# Mutating a minibinder against a halobacterial DUF3006 protein

The target is a DUF3006 family protein from Halobacteria.

Target sequence: MPETYTAVLDRFEESTAVLLLEQDGEQVEEMNVARDMLPRAGRHQDAIFELEISDETVSLRYREQDTEQRRTDAQSRFDRLSTELPDERSGTE

Starting binder sequence: SRRERLLRKLGRLERFFARIARLGSREEVARRVENAEEEFEELGLGSIAESIRRLALEDEGLSESEFRLVLRLFEREFNARVARARRRLRR

The predicted pose of the binder on its target:
Amino acid sequence: MPETYTAVLDRFEESTAVLLLEQDGEQVEEMNVARDMLPRAGRHQDAIFELEISDETVSLRYREQDTEQRRTDAQSRFDRLSTELPDERSGTE
Amino acid sequence: SRRERLLRKLGRLERFFARIARLGSREEVARRVENAEEEFEELGLGSIAESIRRLALEDEGLSESEFRLVLRLFEREFNARVARARRRLRR
Repeated sequence: MPETYTAVLDRFEESTAVLLLEQDGEQVEEMNVARDMLPRAGRHQDAIFELEISDETVSLRYREQDTEQRRTDAQSRFDRLSTELPDERSGTE
Repeated sequence: SRRERLLRKLGRLERFFARIARLGSREEVARRVENAEEEFEELGLGSIAESIRRLALEDEGLSESEFRLVLRLFEREFNARVARARRRLRR
């Protein structure tokens, strides 16, 4: 059976995309792939892919719903934490 | 001048934030934010530094990529505050 990972696009370095591989909710590895290997819709930071690796193939499927869900969850967490920030203060006063 | 020094410090913190979004571990982010905490405090941004340290050390249900997503939202808030501070310094 192929090995599968959740892959998250961390950044581009020139023509290389750096993916962070996750398994069971933990980051296990980094993987570099050519930018052009990514589906066009997922060529942005934090895009989530399903990565399948077999002896003969490597494939990436962009997971649009998962990408949007993580963004929504992150926003909710930020909103919760940011309600405890004090009112805006100038660092020049 | 003091204004120019503060503007340079703001620029350094902006680059610092962009850099920590690329770090591979929460522990390293927390350590770097702690090491820069005095600069955050001098610029009135200490609460953001504290919130990031809290996120990095206390919220154990996040993967590294999920942590980085929230960290980037704090970076956006930080950049907004920096932009306002720069407008005040340029008057």

All structures and effects on binding described here are computed, not measured.

## Round 1: L43F, R81L, L89F

With L43F, R81L and L89F, predicted affinity decreases sharply. In the parent sequence, Leu43 grazes target Ser90 and Gly91, Arg81 grazes target Leu85 and Pro86, and Leu89 has no lasting partner. The mutant cannot be placed reliably, and such marginal contacts do not explain why.

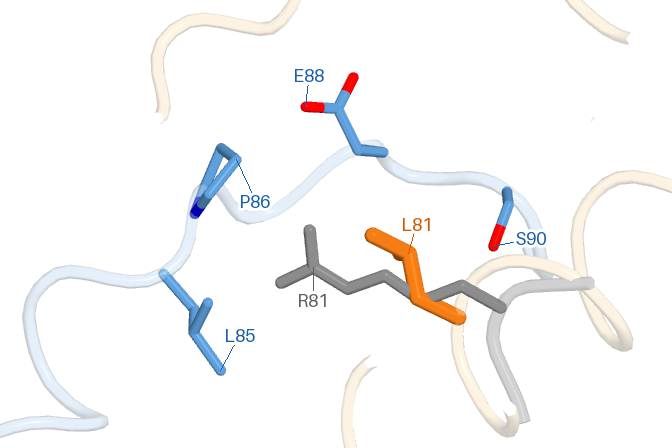
R81L, with the old side chain gray, the new one orange, and target Leu85, Pro86 and Glu88 blue. Throughout, dashed lines are the polar contacts of just the one model drawn; some don't hold up in repeat predictions, and the text doesn't count them.

## Round 2: L43Q, R54P

L43Q with R54P ranks worse. Both positions lose faint contacts, the binder shifts, and its Leu55 and Val70 leave target Leu81 and Phe78, respectively. Proline lacks a backbone NH and may distort binder helix 3.

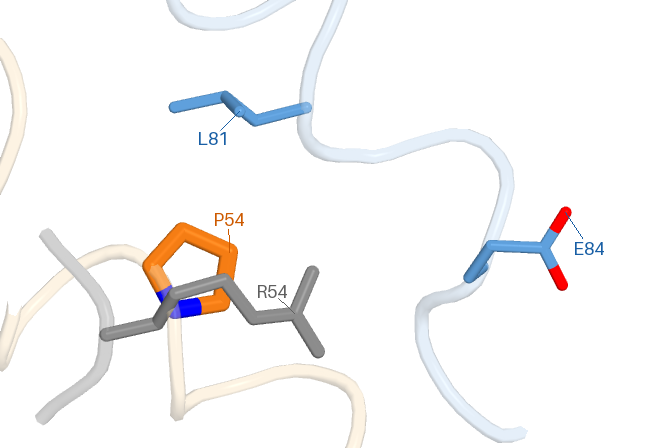
R54P beside target Leu81 and Glu84.

## Round 3: L55G, F74Y

L55G and F74Y decrease predicted affinity. Binder Leu55 normally rests against target Arg77 and Leu81, and binder Phe74 against target Phe78 and Leu81. No dependable binding mode emerges, perhaps because glycine removes nonpolar surface while tyrosine brings a hydroxyl into a greasy patch.

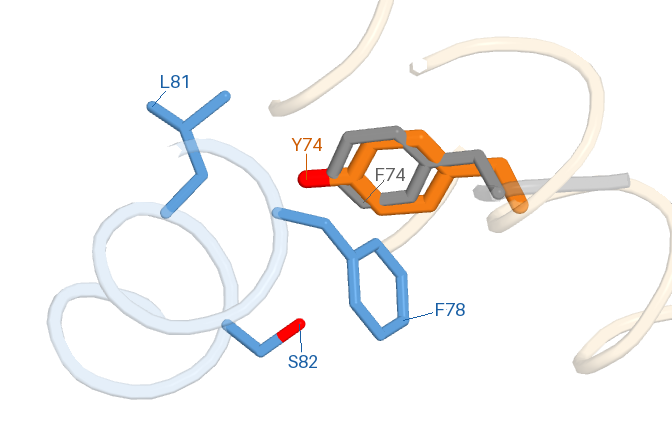
F74Y with target Phe78, Leu81 and Ser82.

## Round 4: L69W, L73I, F74K

Combining L69W, L73I and F74K ranks far worse. The original residues, on binder helix 4, cover target Arg70, Ala74, Phe78 and Leu81, and the mutant's placement is uncertain. Extra bulk, altered branching and a buried charge could each spoil this hydrophobic seam.

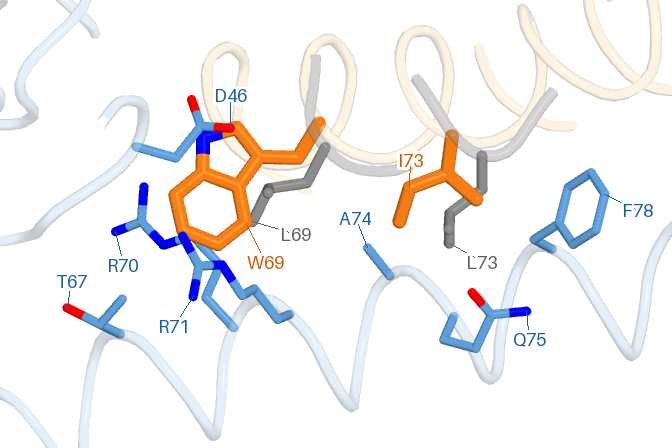
L69W and L73I with target Asp46, Arg70, Ala74 and Phe78.

## Round 5: A85I, R91E

A85I and R91E increase predicted affinity, and both enter the parent sequence. Neither C-terminal position engages the target steadily, before or after, and binder Arg84 stops leaning on target Glu88. The contacts leave this gain unexplained.

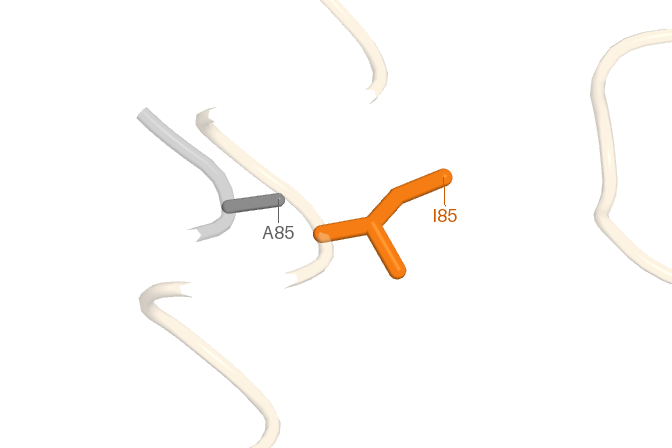
A85I, with no target residue near enough to draw.

## Round 6: L55Y, S63Q, V70I

The L55Y, S63Q and V70I mutant ranks worse. Its Tyr55 adds contact with target Arg77, and its loop residue Gln63 hydrogen bonds to the backbone of target Gly25. These gains may be outweighed as binder Ile70 loses target Phe78 and binder Glu66 loses its salt bridge to target Arg70.

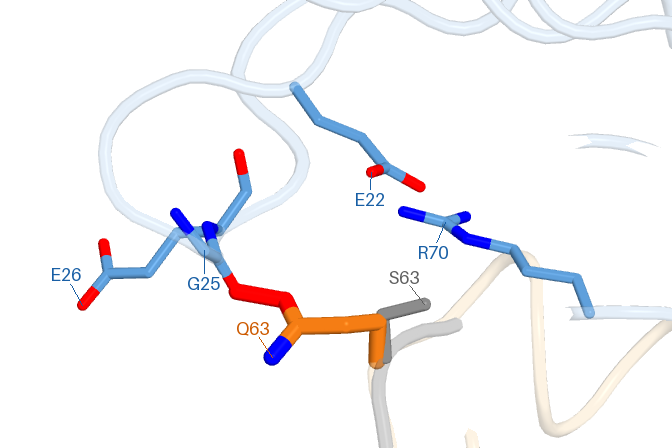
S63Q near target Glu22, Gly25 and Arg70.

## Round 7: S47G, E64K, L69Q

Together, S47G, E64K and L69Q rank better and are carried forward. Where binder Glu64 only brushed target Gln27, Lys64 lies against target Leu20 and pairs with target Glu30. Binder Gln69 keeps target Asp46 and Ala74, plausibly suiting the aspartate better than leucine does, while binder Gly47 largely releases target Leu85 and Pro86. Better polar matching may explain the gain, though no mutation is isolated.

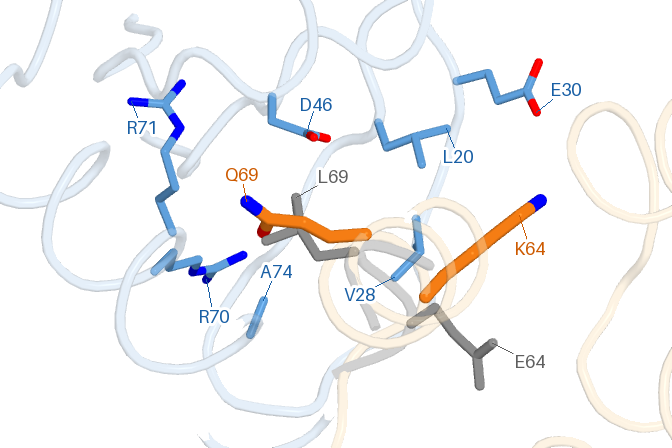
L69Q and E64K with target Leu20, Glu30, Asp46 and Ala74.

## Round 8: R54E, D59P

R54E and D59P leave predicted affinity about level and are not kept. Binder Arg54's salt bridge to target Glu84 becomes a like-charge encounter, while position 59 stays off the interface. New packing, including binder Leu55 and Glu58 against target Arg77, may compensate, or the bridge may matter little.

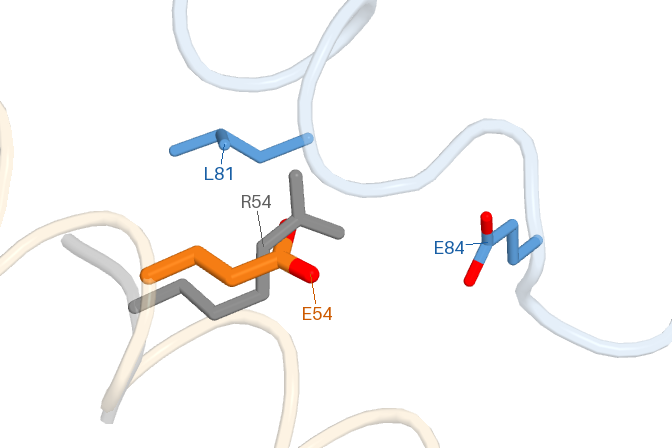
R54E beside target Leu81 and Glu84.

## Round 9: R54N, S65A

With R54N and S65A, predicted affinity increases, and the parent sequence takes both. Binder Asn54 gives up the bridge to target Glu84. Binder Ala65 loses serine's hydrogen bonds to target Glu22 and Arg70 but now touches target Leu20 as well as Val8. A methyl group may suit these nonpolar strand residues, although either mutation could be responsible.

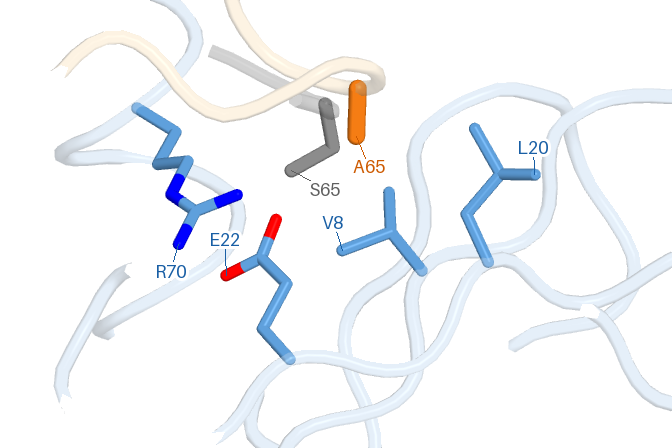
S65A among target Val8, Leu20, Glu22 and Arg70.

## Round 10: F78Y, V82A

F78Y plus V82A ranks about the same, so the parent sequence stands. Both sit on binder helix 4, but neither holds a target contact before or after mutation.

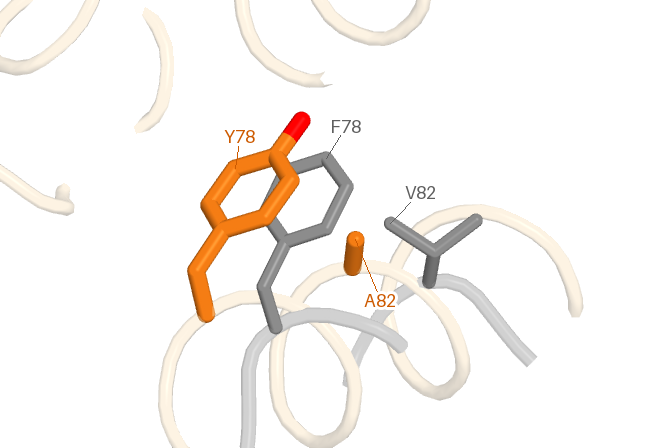
F78Y and V82A, with no target residue within drawing range.

## Round 11: E41D, E58D

After E41D and E58D, predicted affinity is essentially unchanged, and neither is retained. Binder position 41 stays outside the interface. Shortening binder Glu58 breaks its salt bridges to target Arg77 and Arg80, suggesting they are dispensable, though new packing elsewhere may offset the loss.

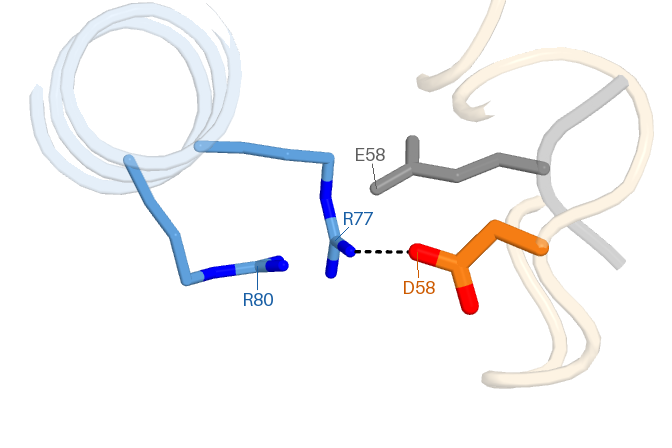
E58D with target Arg77 and Arg80.

## Round 12: S51Y, L55I, E66W

S51Y, L55I and E66W rank far worse. Binder Tyr51 trades serine's hydrogen bond to the backbone of target Leu81 for one to target Arg77. Binder Ile55 loses target Leu81, and binder Trp66 touches target Arg70 without the former salt bridge. The binder shifts, possibly displaced by the larger rings.

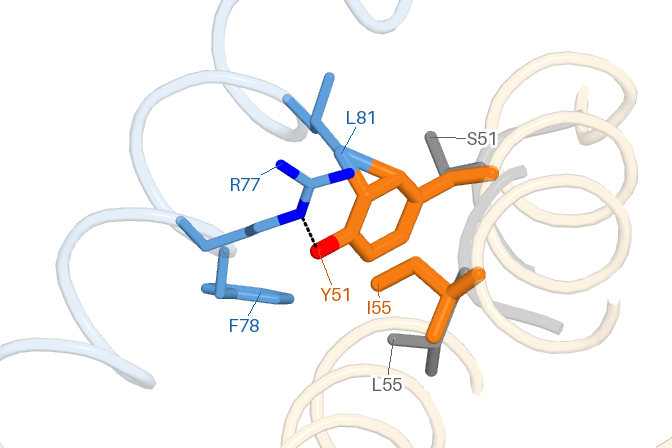
S51Y and L55I near target Arg77, Phe78 and Leu81, with the old binder overlaid on the new pose.

## Round 13: S63D, Q69Y

S63D and Q69Y bring a large decrease in predicted affinity. Binder Asp63 loses serine's hydrogen bond to target Glu22, which probably repels it, while binder Tyr69 spreads onto target Arg70 and Arg71. The binder moves, pulling its Lys64 from target Leu20 and Glu30, and its Ala65 from target Val8.

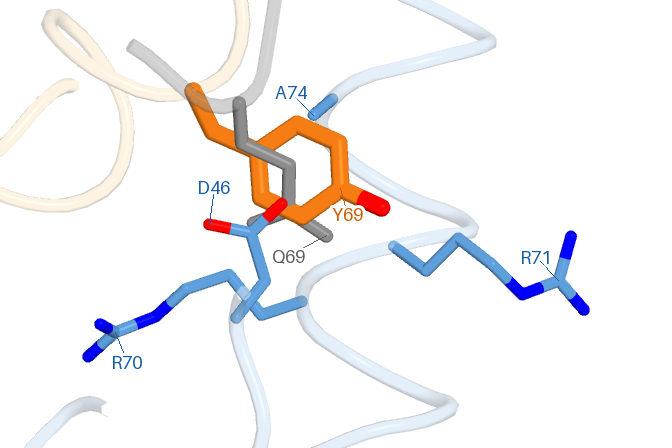
Q69Y among target Asp46, Arg70, Arg71 and Ala74.

## Round 14: E50W, E66D, F74W

The design carrying E50W, E66D and F74W ranks worse. Its Trp50 finds no partner, and its Asp66 keeps the bridge to target Arg70 but not the packing. Binder Trp74 additionally reaches target Ser82 and Leu85, yet target Leu81 loses binder Leu55 and the hydrogen bond from binder Ser51. The indole may be crowding its neighbours.

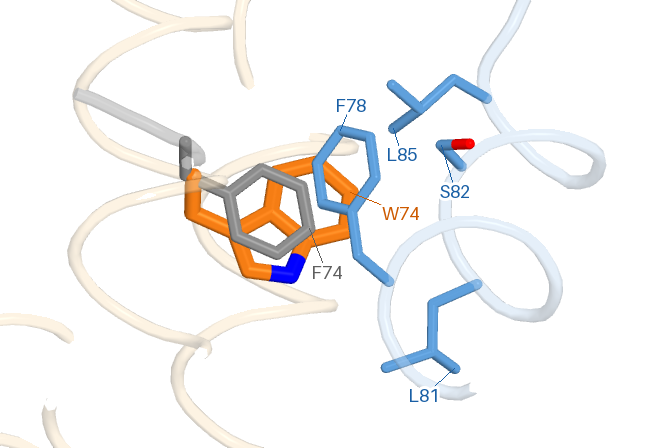
F74W with target Phe78, Leu81, Ser82 and Leu85.

## Round 15: E58V, L73M

E58V and L73M make little difference to the ranking and are dropped. Binder Val58 cannot pair with target Arg77 and Arg80, but binder Asp59 takes over at Arg77. Binder Met73 keeps target Ala74 and Phe78 and adds target Gln75, while binder Glu77 leaves that phenylalanine. The exchanges appear to cancel.

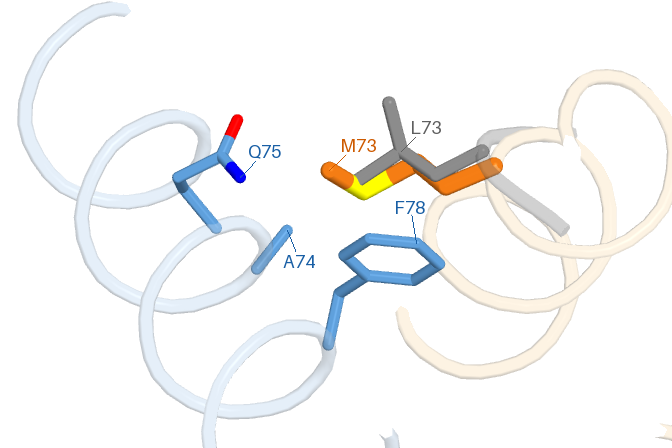
L73M beside target Ala74, Gln75 and Phe78.

## Round 16: E58Q, A65G

With E58Q and A65G, predicted affinity decreases. Binder Gln58 loses the salt bridges, and Asp59 again partly substitutes. Binder Gly65 leaves target Val8 and only skims target Leu20. Since other replacements of Glu58 are tolerated, the missing methyl is the likelier cause, perhaps along with glycine's poor helix propensity.

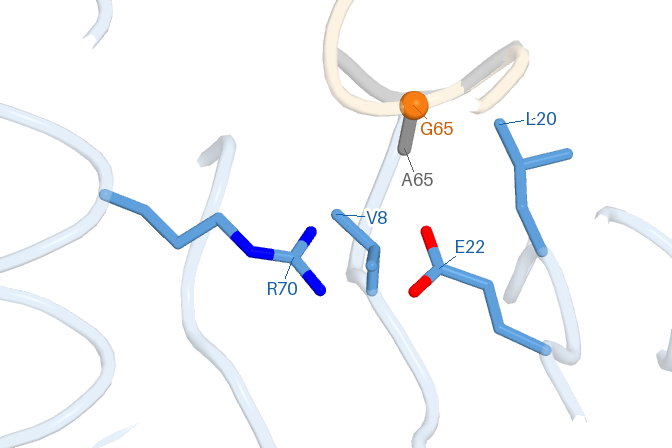
A65G among target Val8, Leu20, Glu22 and Arg70.

## Round 17: L55R, R68I

Pairing L55R with R68I ranks far worse. Binder Arg55 keeps target Leu81 and bridges to target Glu84, but binder Ser51 and Glu58 lose their polar contacts. Binder Ile68 escapes the like charge of target Arg11 yet forfeits the bridge to target Asp10, plausibly a poor trade.

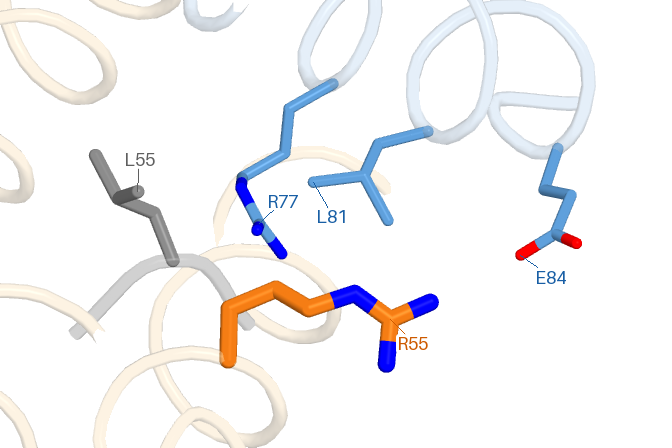
L55R with target Arg77, Leu81 and Glu84.

## Round 18: V70I, R72Y

V70I and R72Y decrease predicted affinity. Binder Ile70 keeps valine's partners, target Ala74, Arg77 and Phe78. Binder Tyr72 hydrogen bonds to target Asp10 where arginine formed salt bridges with target Asp10 and Asp46. This acidic pair probably prefers a cation, although V70I may contribute too.

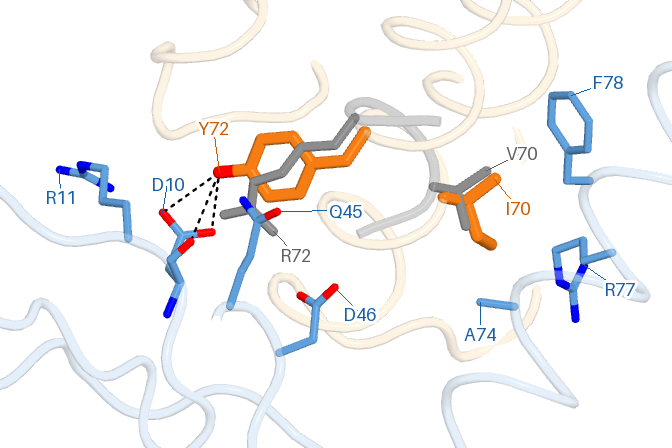
R72Y and V70I with target Asp10, Asp46, Ala74 and Phe78.

## What the target wants from a binder

The best design comes from round 9 and ranks far better than the start. It carries S47G, R54N, E64K, S65A, L69Q, A85I and R91E.

Final binder sequence: SRRERLLRKLGRLERFFARIARLGSREEVARRVENAEEEFEELGLGGIAESIRNLALEDEGLSKAEFRQVLRLFEREFNARVARIRRRLRE

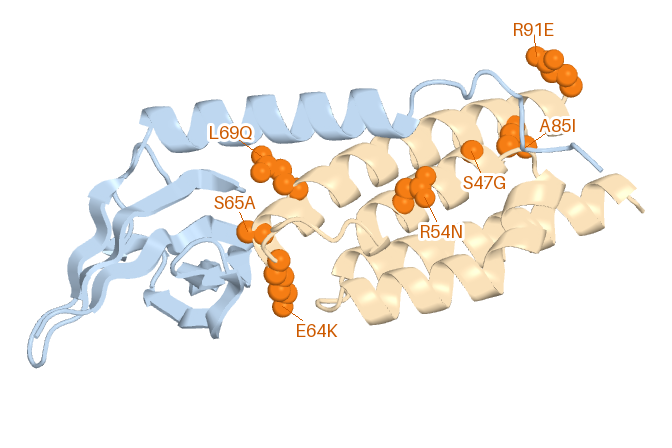
The final complex, target pale blue and binder pale orange, with side chains changed from the start as orange spheres.

Because every round combines mutations, preferences at single positions are inferences. The predictions favor a hydrophobic face of binder Leu55, Val70, Leu73 and Phe74 against the target helix bearing Ala74, Arg77, Phe78 and Leu81, with methionine tolerated at binder position 73. Small serines at binder positions 51 and 63 hydrogen bond to the target's Leu81 backbone and Glu22, respectively.

They also favor complementary charges along binder helix 4: Lys64 for target Glu30, Glu66 for target Arg70, Arg68 for target Asp10, and Arg72 for target Asp10 and Asp46. Between these, binder Ala65 offers a small nonpolar group to target Val8 and Leu20, and binder Gln69 a medium-sized polar one to target Asp46. Salt bridges from binder positions 54 and 58 appear optional.

On the binder, the predictions disfavor large aromatics at 51, 66 and 69, proline at 54, glycine at 65, loss of Arg68 or Arg72, and every tested replacement of Leu55, Ser63, Val70 or Phe74. Extra contacts from a larger side chain repeatedly come with losses elsewhere, so the modelled interface seems to reward fit more than bulk.